Here is our target, a BrnT family toxin from the Terrabacteria group, possibly just one domain of it: MDVHQVFNGPMIINSDDREYYGENRWIGTGFLGNTIVVVVFTEKYKDTIRIISARKANKHERKEFEQELAYRLG

And here is the nanobody we started from: QVQLVESGGGLAQAGGSLRLSCAASGRTLIIIGAAWFRQPPGKEREFVAAGFDDLYLYYYADSVKGRFTISRDNAKNTVYLQMNSLKPEDTAVYYCAAWKPDPGSPDDGKDYWGQGTQVTVSS

The site combined helical target residues, including F7, N8, R62, E66, L69, A70, R72 and L73, with strand residues such as F31 and I36 and the loops around P10 and G33. Both chains are numbered sequentially, without any antibody scheme. All the structures were modelled, and every verdict on binding was a prediction drawn from those models, with nothing measured.

In the starting complex, the nanobody's CDR2 lay over target F31, G33, I36 and E66, while CDR1 reached target N8 and CDR3 reached P10. The framework joined in, meeting the target's C-terminal stretch from K63 to G74. Each variant was compared with the best design up to that point, which I'll call the reference.

## Variant 1: I32M+Y59R

In silico, the affinity of I32M+Y59R declined relative to the reference. Binder I32, in CDR1, had rested against target N8. Binder Y59, in CDR2, had laid its ring against target F31, I36 and E66, and had hydrogen bonded to E66. With both replaced, the model could not place the nanobody reliably, so there were no new contacts to read. We couldn't yet tell which replacement was responsible, and neither was kept.

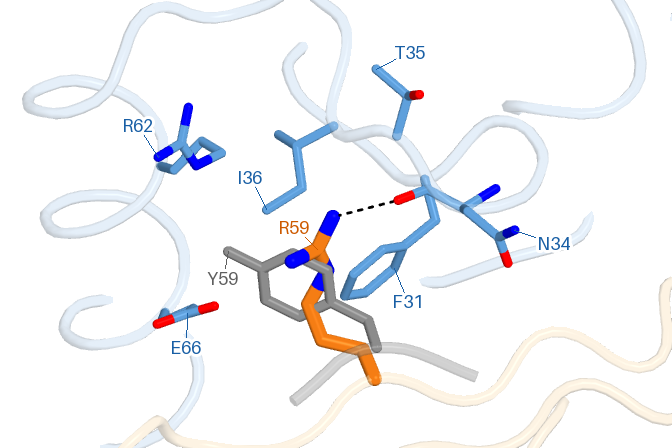
Y59R near target F31, I36, R62 and E66, with the old side chain in gray, the new one in orange and the target's residues in blue. Here and below, any dashes link polar atoms that lie close in one sampled model; a bond that most other predictions lack is treated as absent in the text.

## Variant 2: I32L+K110S

Now, when it came to I32L+K110S, predicted binding stayed about where it was. Leucine at binder position 32 gave up the contact with target N8. In CDR3, K110 had only grazed target R72 and L73, and serine made no lasting contact. Elsewhere, binder F52 picked up target P10, while binder D62 lost its salt bridge to target K63. Either these contacts mattered little or the changes offset one another. The reference stayed.

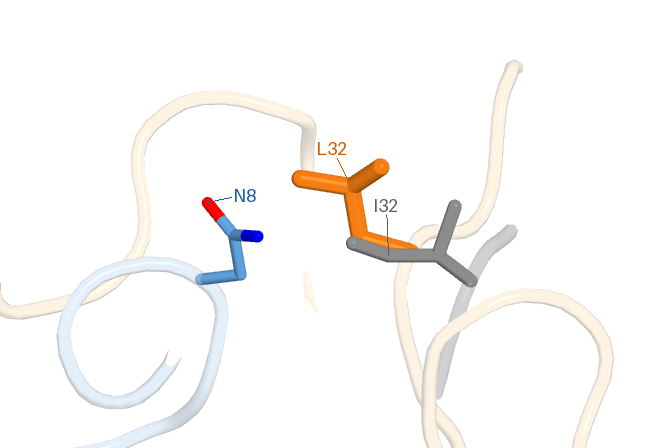
I32L beside target N8.

## Variant 3: Y59R

Y59R on its own was predicted to come out behind the reference. Again no trustworthy pose emerged, so this replacement was enough to cause the trouble without I32M. You might expect arginine to pair well with target E66. But it takes away the aromatic ring that lay against target F31 and I36, and it brings a positive charge near target R62. Either could have outweighed a salt bridge.

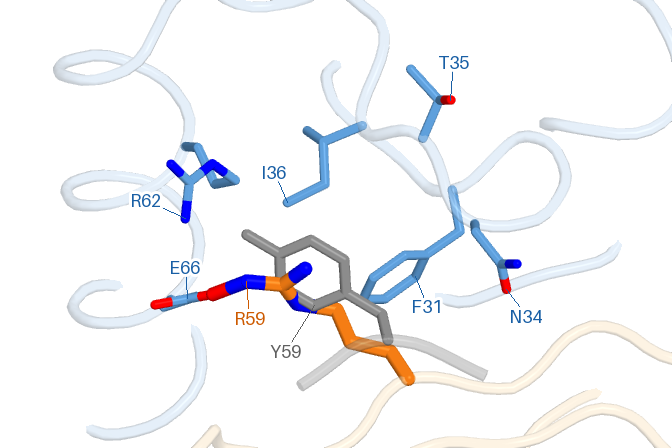
Y59R among target F31, I36, R62 and E66.

## Variant 4: F52L

F52L was likely a wash for binding. In CDR2, F52 had touched target F31 and G33, and the smaller leucine held on to F31 alone. That suggested a hydrophobic contact with F31 was the useful part, and that it did not require an aromatic ring. With no gain, we stayed with phenylalanine.

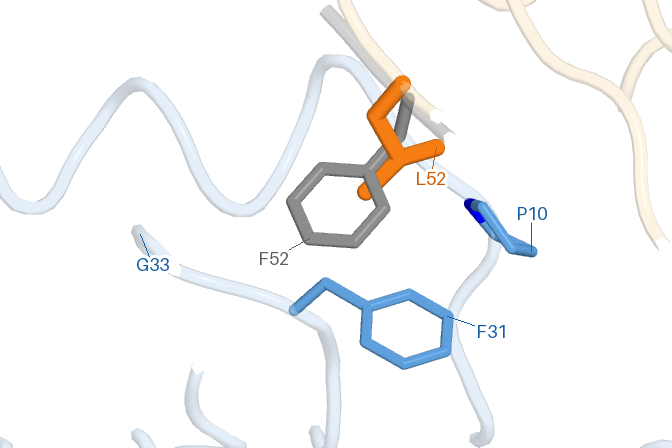
F52L with target P10, F31 and G33.

## Variant 5: I32N

The computed affinity of I32N was on par with the reference. Asparagine can hydrogen bond to another asparagine, yet it formed no steady contact with target N8 or anything else on the toxin. Both leucine and asparagine had now let go of N8 at no evident cost, so binder position 32 appeared to contribute little. I32 remained.

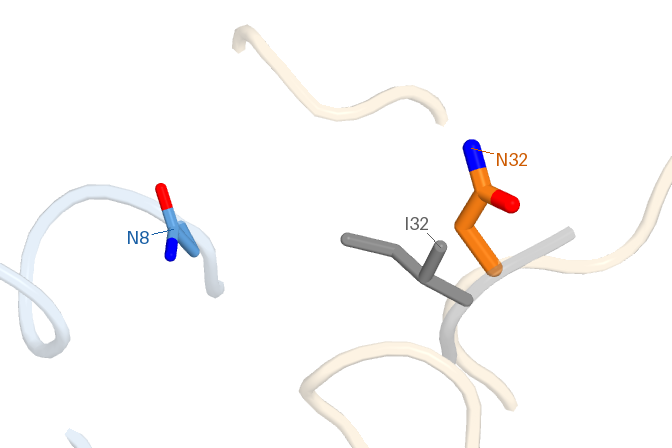
I32N next to target N8.

## Variant 6: F52Y+Y59I

With F52Y+Y59I, modelled binding got worse. The first replacement added a hydroxyl to the ring facing target F31 and G33. The second removed both the ring at position 59 and the hydroxyl that could bond to target E66. The model found no dependable arrangement of the complex. Given variant 3, Y59I was the natural suspect, but this pair could not clear F52Y. Both were dropped.

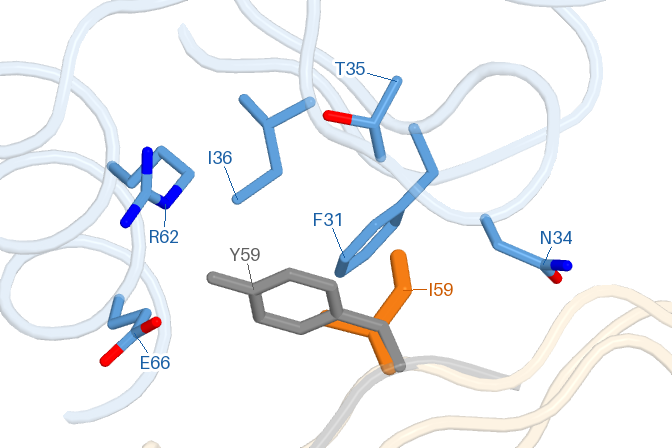
Y59I, with the variant laid onto the earlier design's pose, near target F31, I36, R62 and E66.

## Variant 7: Y59V

The prediction put Y59V behind the reference, and the pose was once more uncertain. Valine is hydrophobic and uncharged, so the arginine's charge could not be the whole story at this position. A short, branched side chain probably could not span target F31, I36 and E66 as tyrosine had, and it had no way to hydrogen bond to the glutamate.

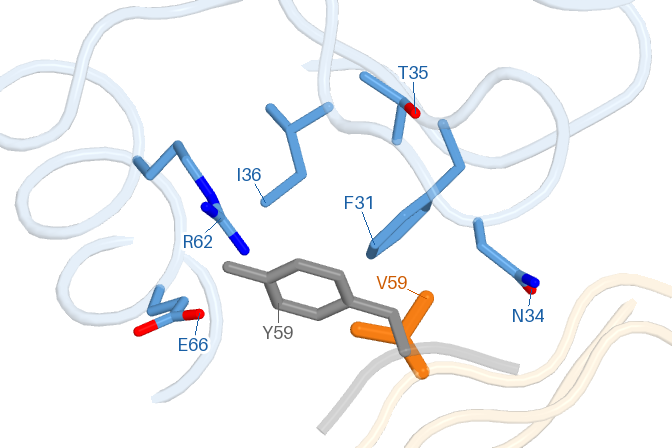
Y59V facing target F31, I36 and E66.

## Variant 8: Y59W

Y59W was likely a setback. Tryptophan offers both an aromatic surface and a hydrogen bond donor, but here too the model failed to settle on a complex. Its ring system is wider, and its donor sits in a different place. Taking the replacements at 59 together, I would infer that the site needed tyrosine's particular geometry, with a ring against target F31 and I36 and a hydroxyl within reach of E66.

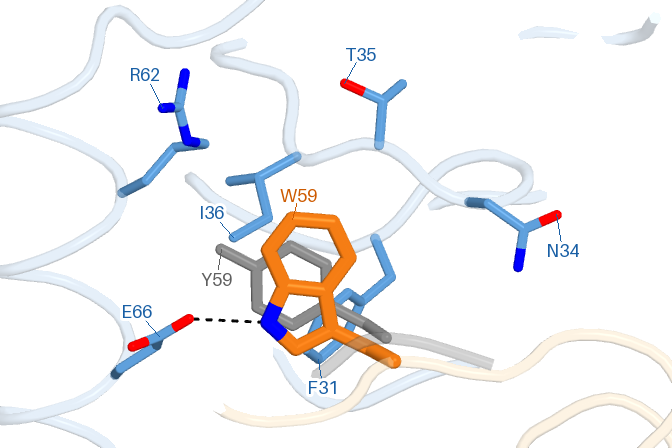
Y59W alongside target F31, I36, R62 and E66.

## Variant 9: D107P

In silico, the affinity of D107P improved over the reference. In CDR3, D107 had made no consistent contact with the toxin, whereas proline nestled against target F7, F41 and I49. Those side chains are all hydrophobic, a poor setting for a carboxylate and a comfortable one for proline's ring. Proline also restricts the backbone, which may have steadied the loop. This variant became the reference.

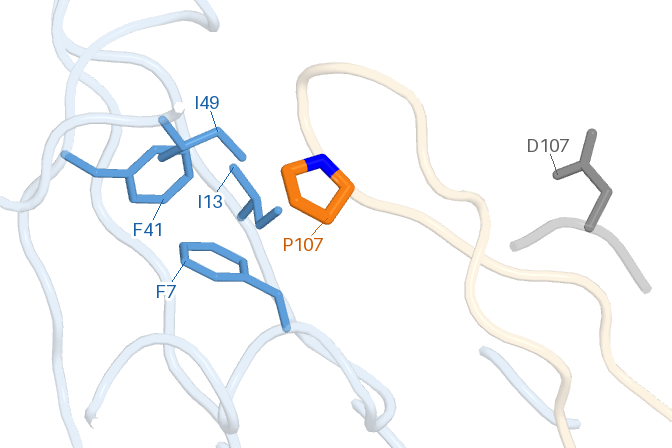
D107P, with the old binder laid onto the new pose, near target F7, I13, F41 and I49.

## Variant 10: W99L

When it came to W99L, predicted binding got worse. In the new reference, W99 of CDR3 had covered target G9 and P10. Leucine met target L73 instead, and the pose shifted. Binder F52 gained target P10, but binder F47 lost target F31 and binder D111 lost L73. The broad tryptophan ring may have helped position the nanobody over the target's loop in a way leucine could not. We kept W99.

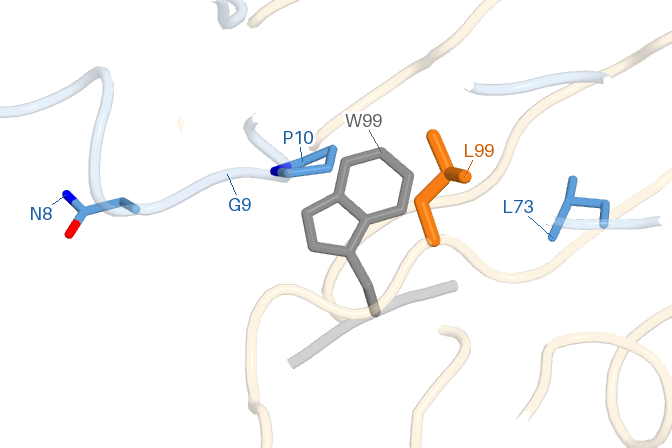
W99L with target G9, P10 and L73.

## Variant 11: F52W

F52W was expected to fall behind the reference. Old and new side chains both lay against target F31, so the contacts alone did not explain the decline. Since leucine had been tolerated earlier, one possibility was that tryptophan was simply too bulky to sit well here. It was not carried forward.

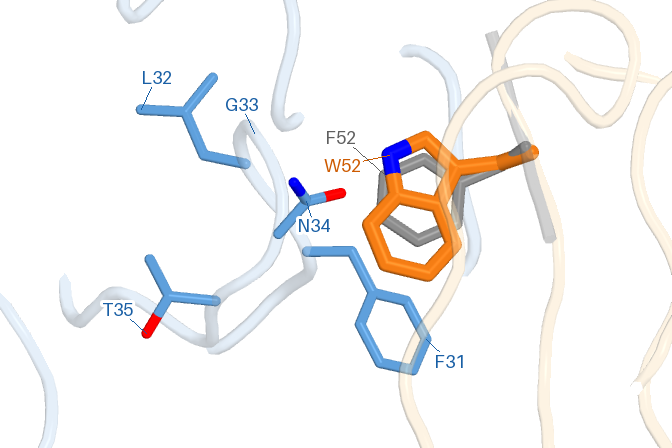
F52W beside target F31, L32, G33, N34 and T35.

## Variant 12: L57S

L57S was likely an improvement. Binder position 57, in CDR2, touched target G33 both before and after, and the only contact that changed was a loss, between binder W99 and target G9. So the contacts gave no clear reason for the gain. Perhaps a small polar side chain suited this target loop better than a leucine with little to bury itself against. The reference now carried L57S+D107P.

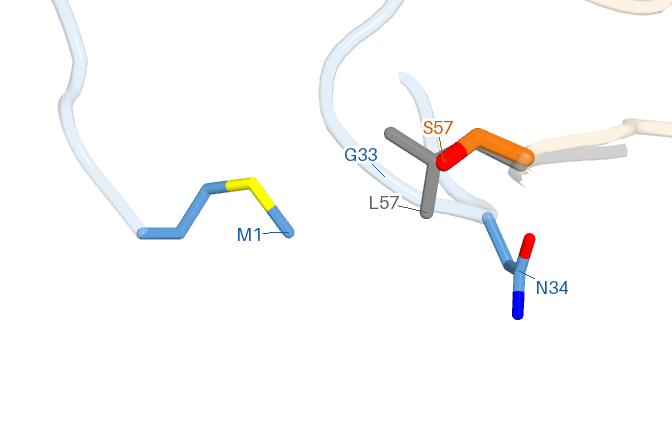
L57S near target M1, G33 and N34.

## Variant 13: F52S

The modelled affinity of F52S fell far below the reference. Binder F52 had been touching target P10 and F31, and serine held neither. The pose moved, and binder Y58 lost its backbone hydrogen bond to target N34. Now we could read position 52 as a series: leucine was tolerated, tryptophan was worse, and serine was far worse. A medium-sized hydrophobic side chain seemed to be needed to seat CDR2, and F52 stayed.

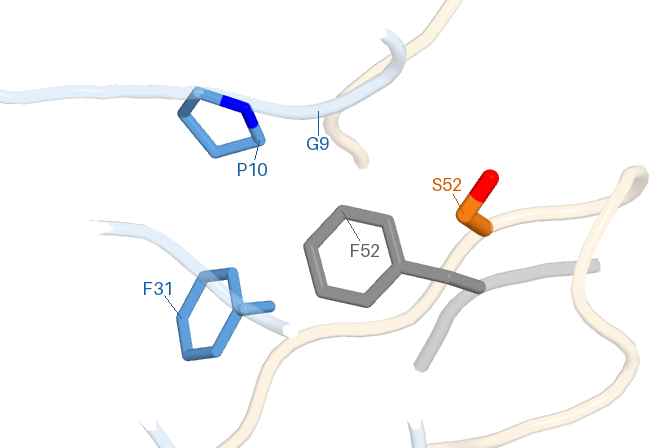
F52S opposite target G9, P10 and F31.

## Variant 14: S105G+G109W

With S105G+G109W, predicted binding got far better. Both positions lie in CDR3. S105 had had no steady partner, and glycine there just brushed target F7. G109 had hardly reached target L73, but tryptophan spread across target P10, L69, R72 and L73. Binder R45 also gained target L73, and binder P107 gained target N8.

A large ring suits such a surface, since it can lie against proline, leucine and the aliphatic stem of arginine together. That makes tryptophan the tempting explanation, but glycine may have let the loop adjust, and neither replacement was tried alone. The pair went into the reference together.

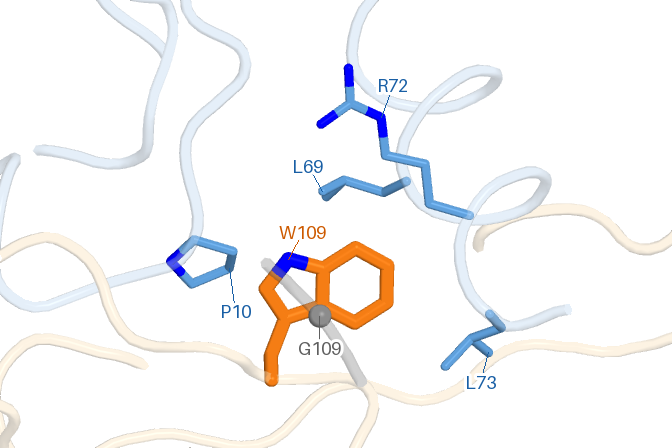
G109W among target P10, L69, R72 and L73.

## Variant 15: Y58T

Y58T was predicted to come out level with the reference. In CDR2, Y58 had hydrogen bonded to target N34 through the backbone, and threonine kept that bond. A backbone interaction need not depend on the side chain, which probably explains why this tyrosine could go when its neighbor Y59 could not. The reference was unchanged.

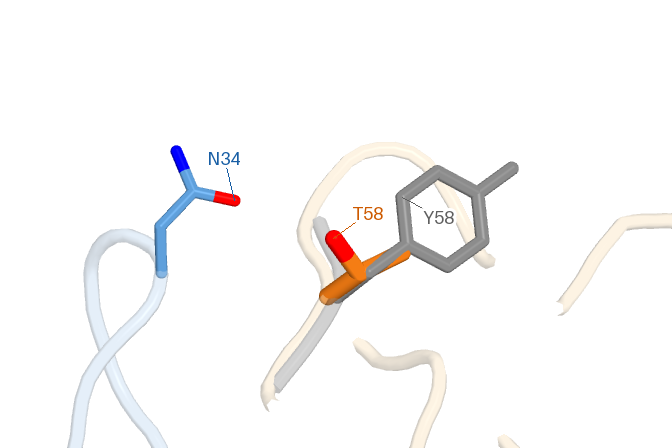
Y58T beside target N34.

## Variant 16: Y58S

Y58S, too, was likely a wash. Serine only skimmed target G33 and N34, and the backbone hydrogen bond was no longer seen. So even that bond appeared dispensable in this design. With nothing gained, Y58 remained.

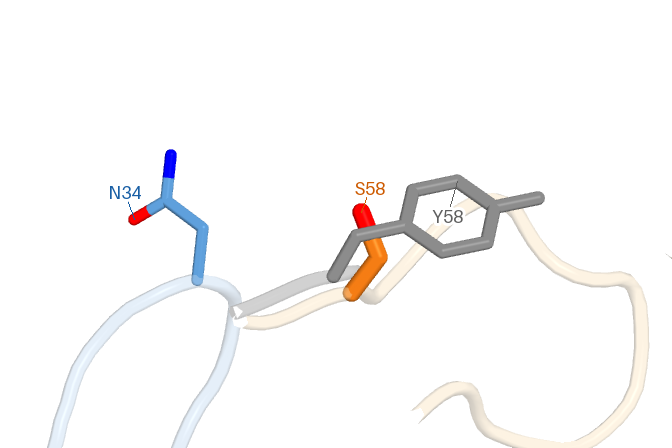
Y58S next to target N34.

## Variant 17: G33M+W99F

In silico, the affinity of G33M+W99F declined relative to the reference. The binder's own G33, in CDR1, had made no stable contact, and methionine reached target P10 and F31. Phenylalanine at 99 kept target P10 and added L73. Binder P107 gained target I13 and binder D111 gained L73, but P107 lost target N8 and G9, and binder R45 lost L73.

The new contacts, then, came with a rearrangement of existing ones. Methionine might have crowded the interface, or the smaller ring might have supported it less well, and we could not separate the two. Neither was kept.

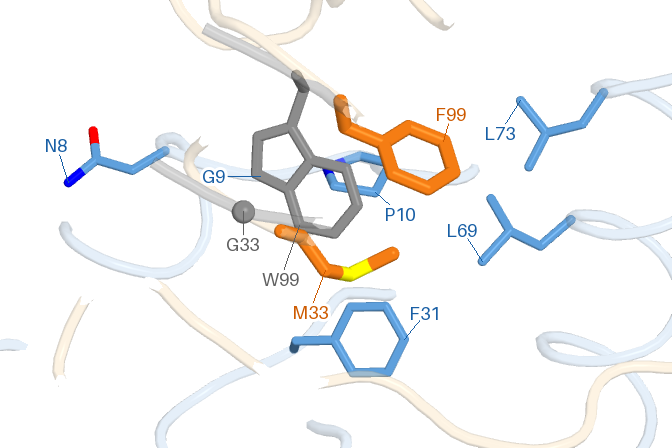
G33M+W99F with target N8, G9, P10, F31, L69 and L73.

## The design we ended with

The best design overall was variant 14, carrying L57S+S105G+D107P+G109W: QVQLVESGGGLAQAGGSLRLSCAASGRTLIIIGAAWFRQPPGKEREFVAAGFDDLYSYYYADSVKGRFTISRDNAKNTVYLQMNSLKPEDTAVYYCAAWKPDPGGPPDWKDYWGQGTQVTVSS

Its predicted binding was far better than that of the start, and its interface was modelled with confidence. Notice that binder P107 now lay against target N8 and G9, so the hydrophobic contacts it first made had not persisted.

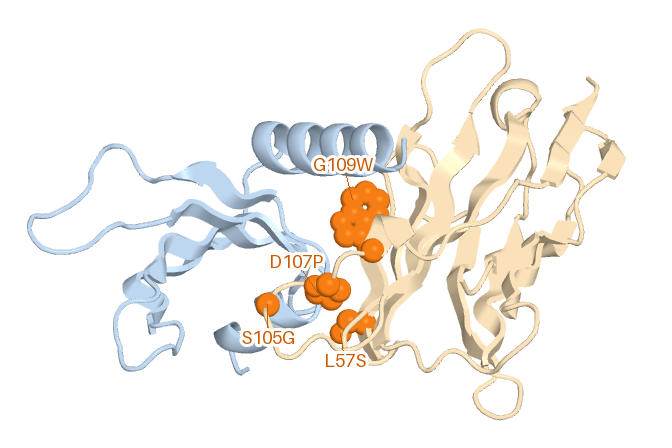
The whole final complex, with the target in pale blue, the binder in pale orange and the side chains that differ from the start as orange spheres.

So what did this target want from a binder? Around target F31, I36 and E66, the predictions favored tyrosine at binder position 59, offering a ring and a well-placed hydrogen bond, with a medium-sized hydrophobic residue at 52. Over target P10 and the helix bearing L69, R72 and L73, they favored tryptophans at 99 and 109, the latter tested only alongside glycine at 105. They also preferred proline to aspartate at 107, and serine to leucine at 57. Framework F37, R45, F47 and W113 completed the modelled interface, though none was varied.

Binder positions 32 and 58 looked forgiving. What the predictions advised against was replacing Y59, making position 52 either very bulky or small and polar, trading W99 for leucine, or combining methionine at 33 with phenylalanine at 99.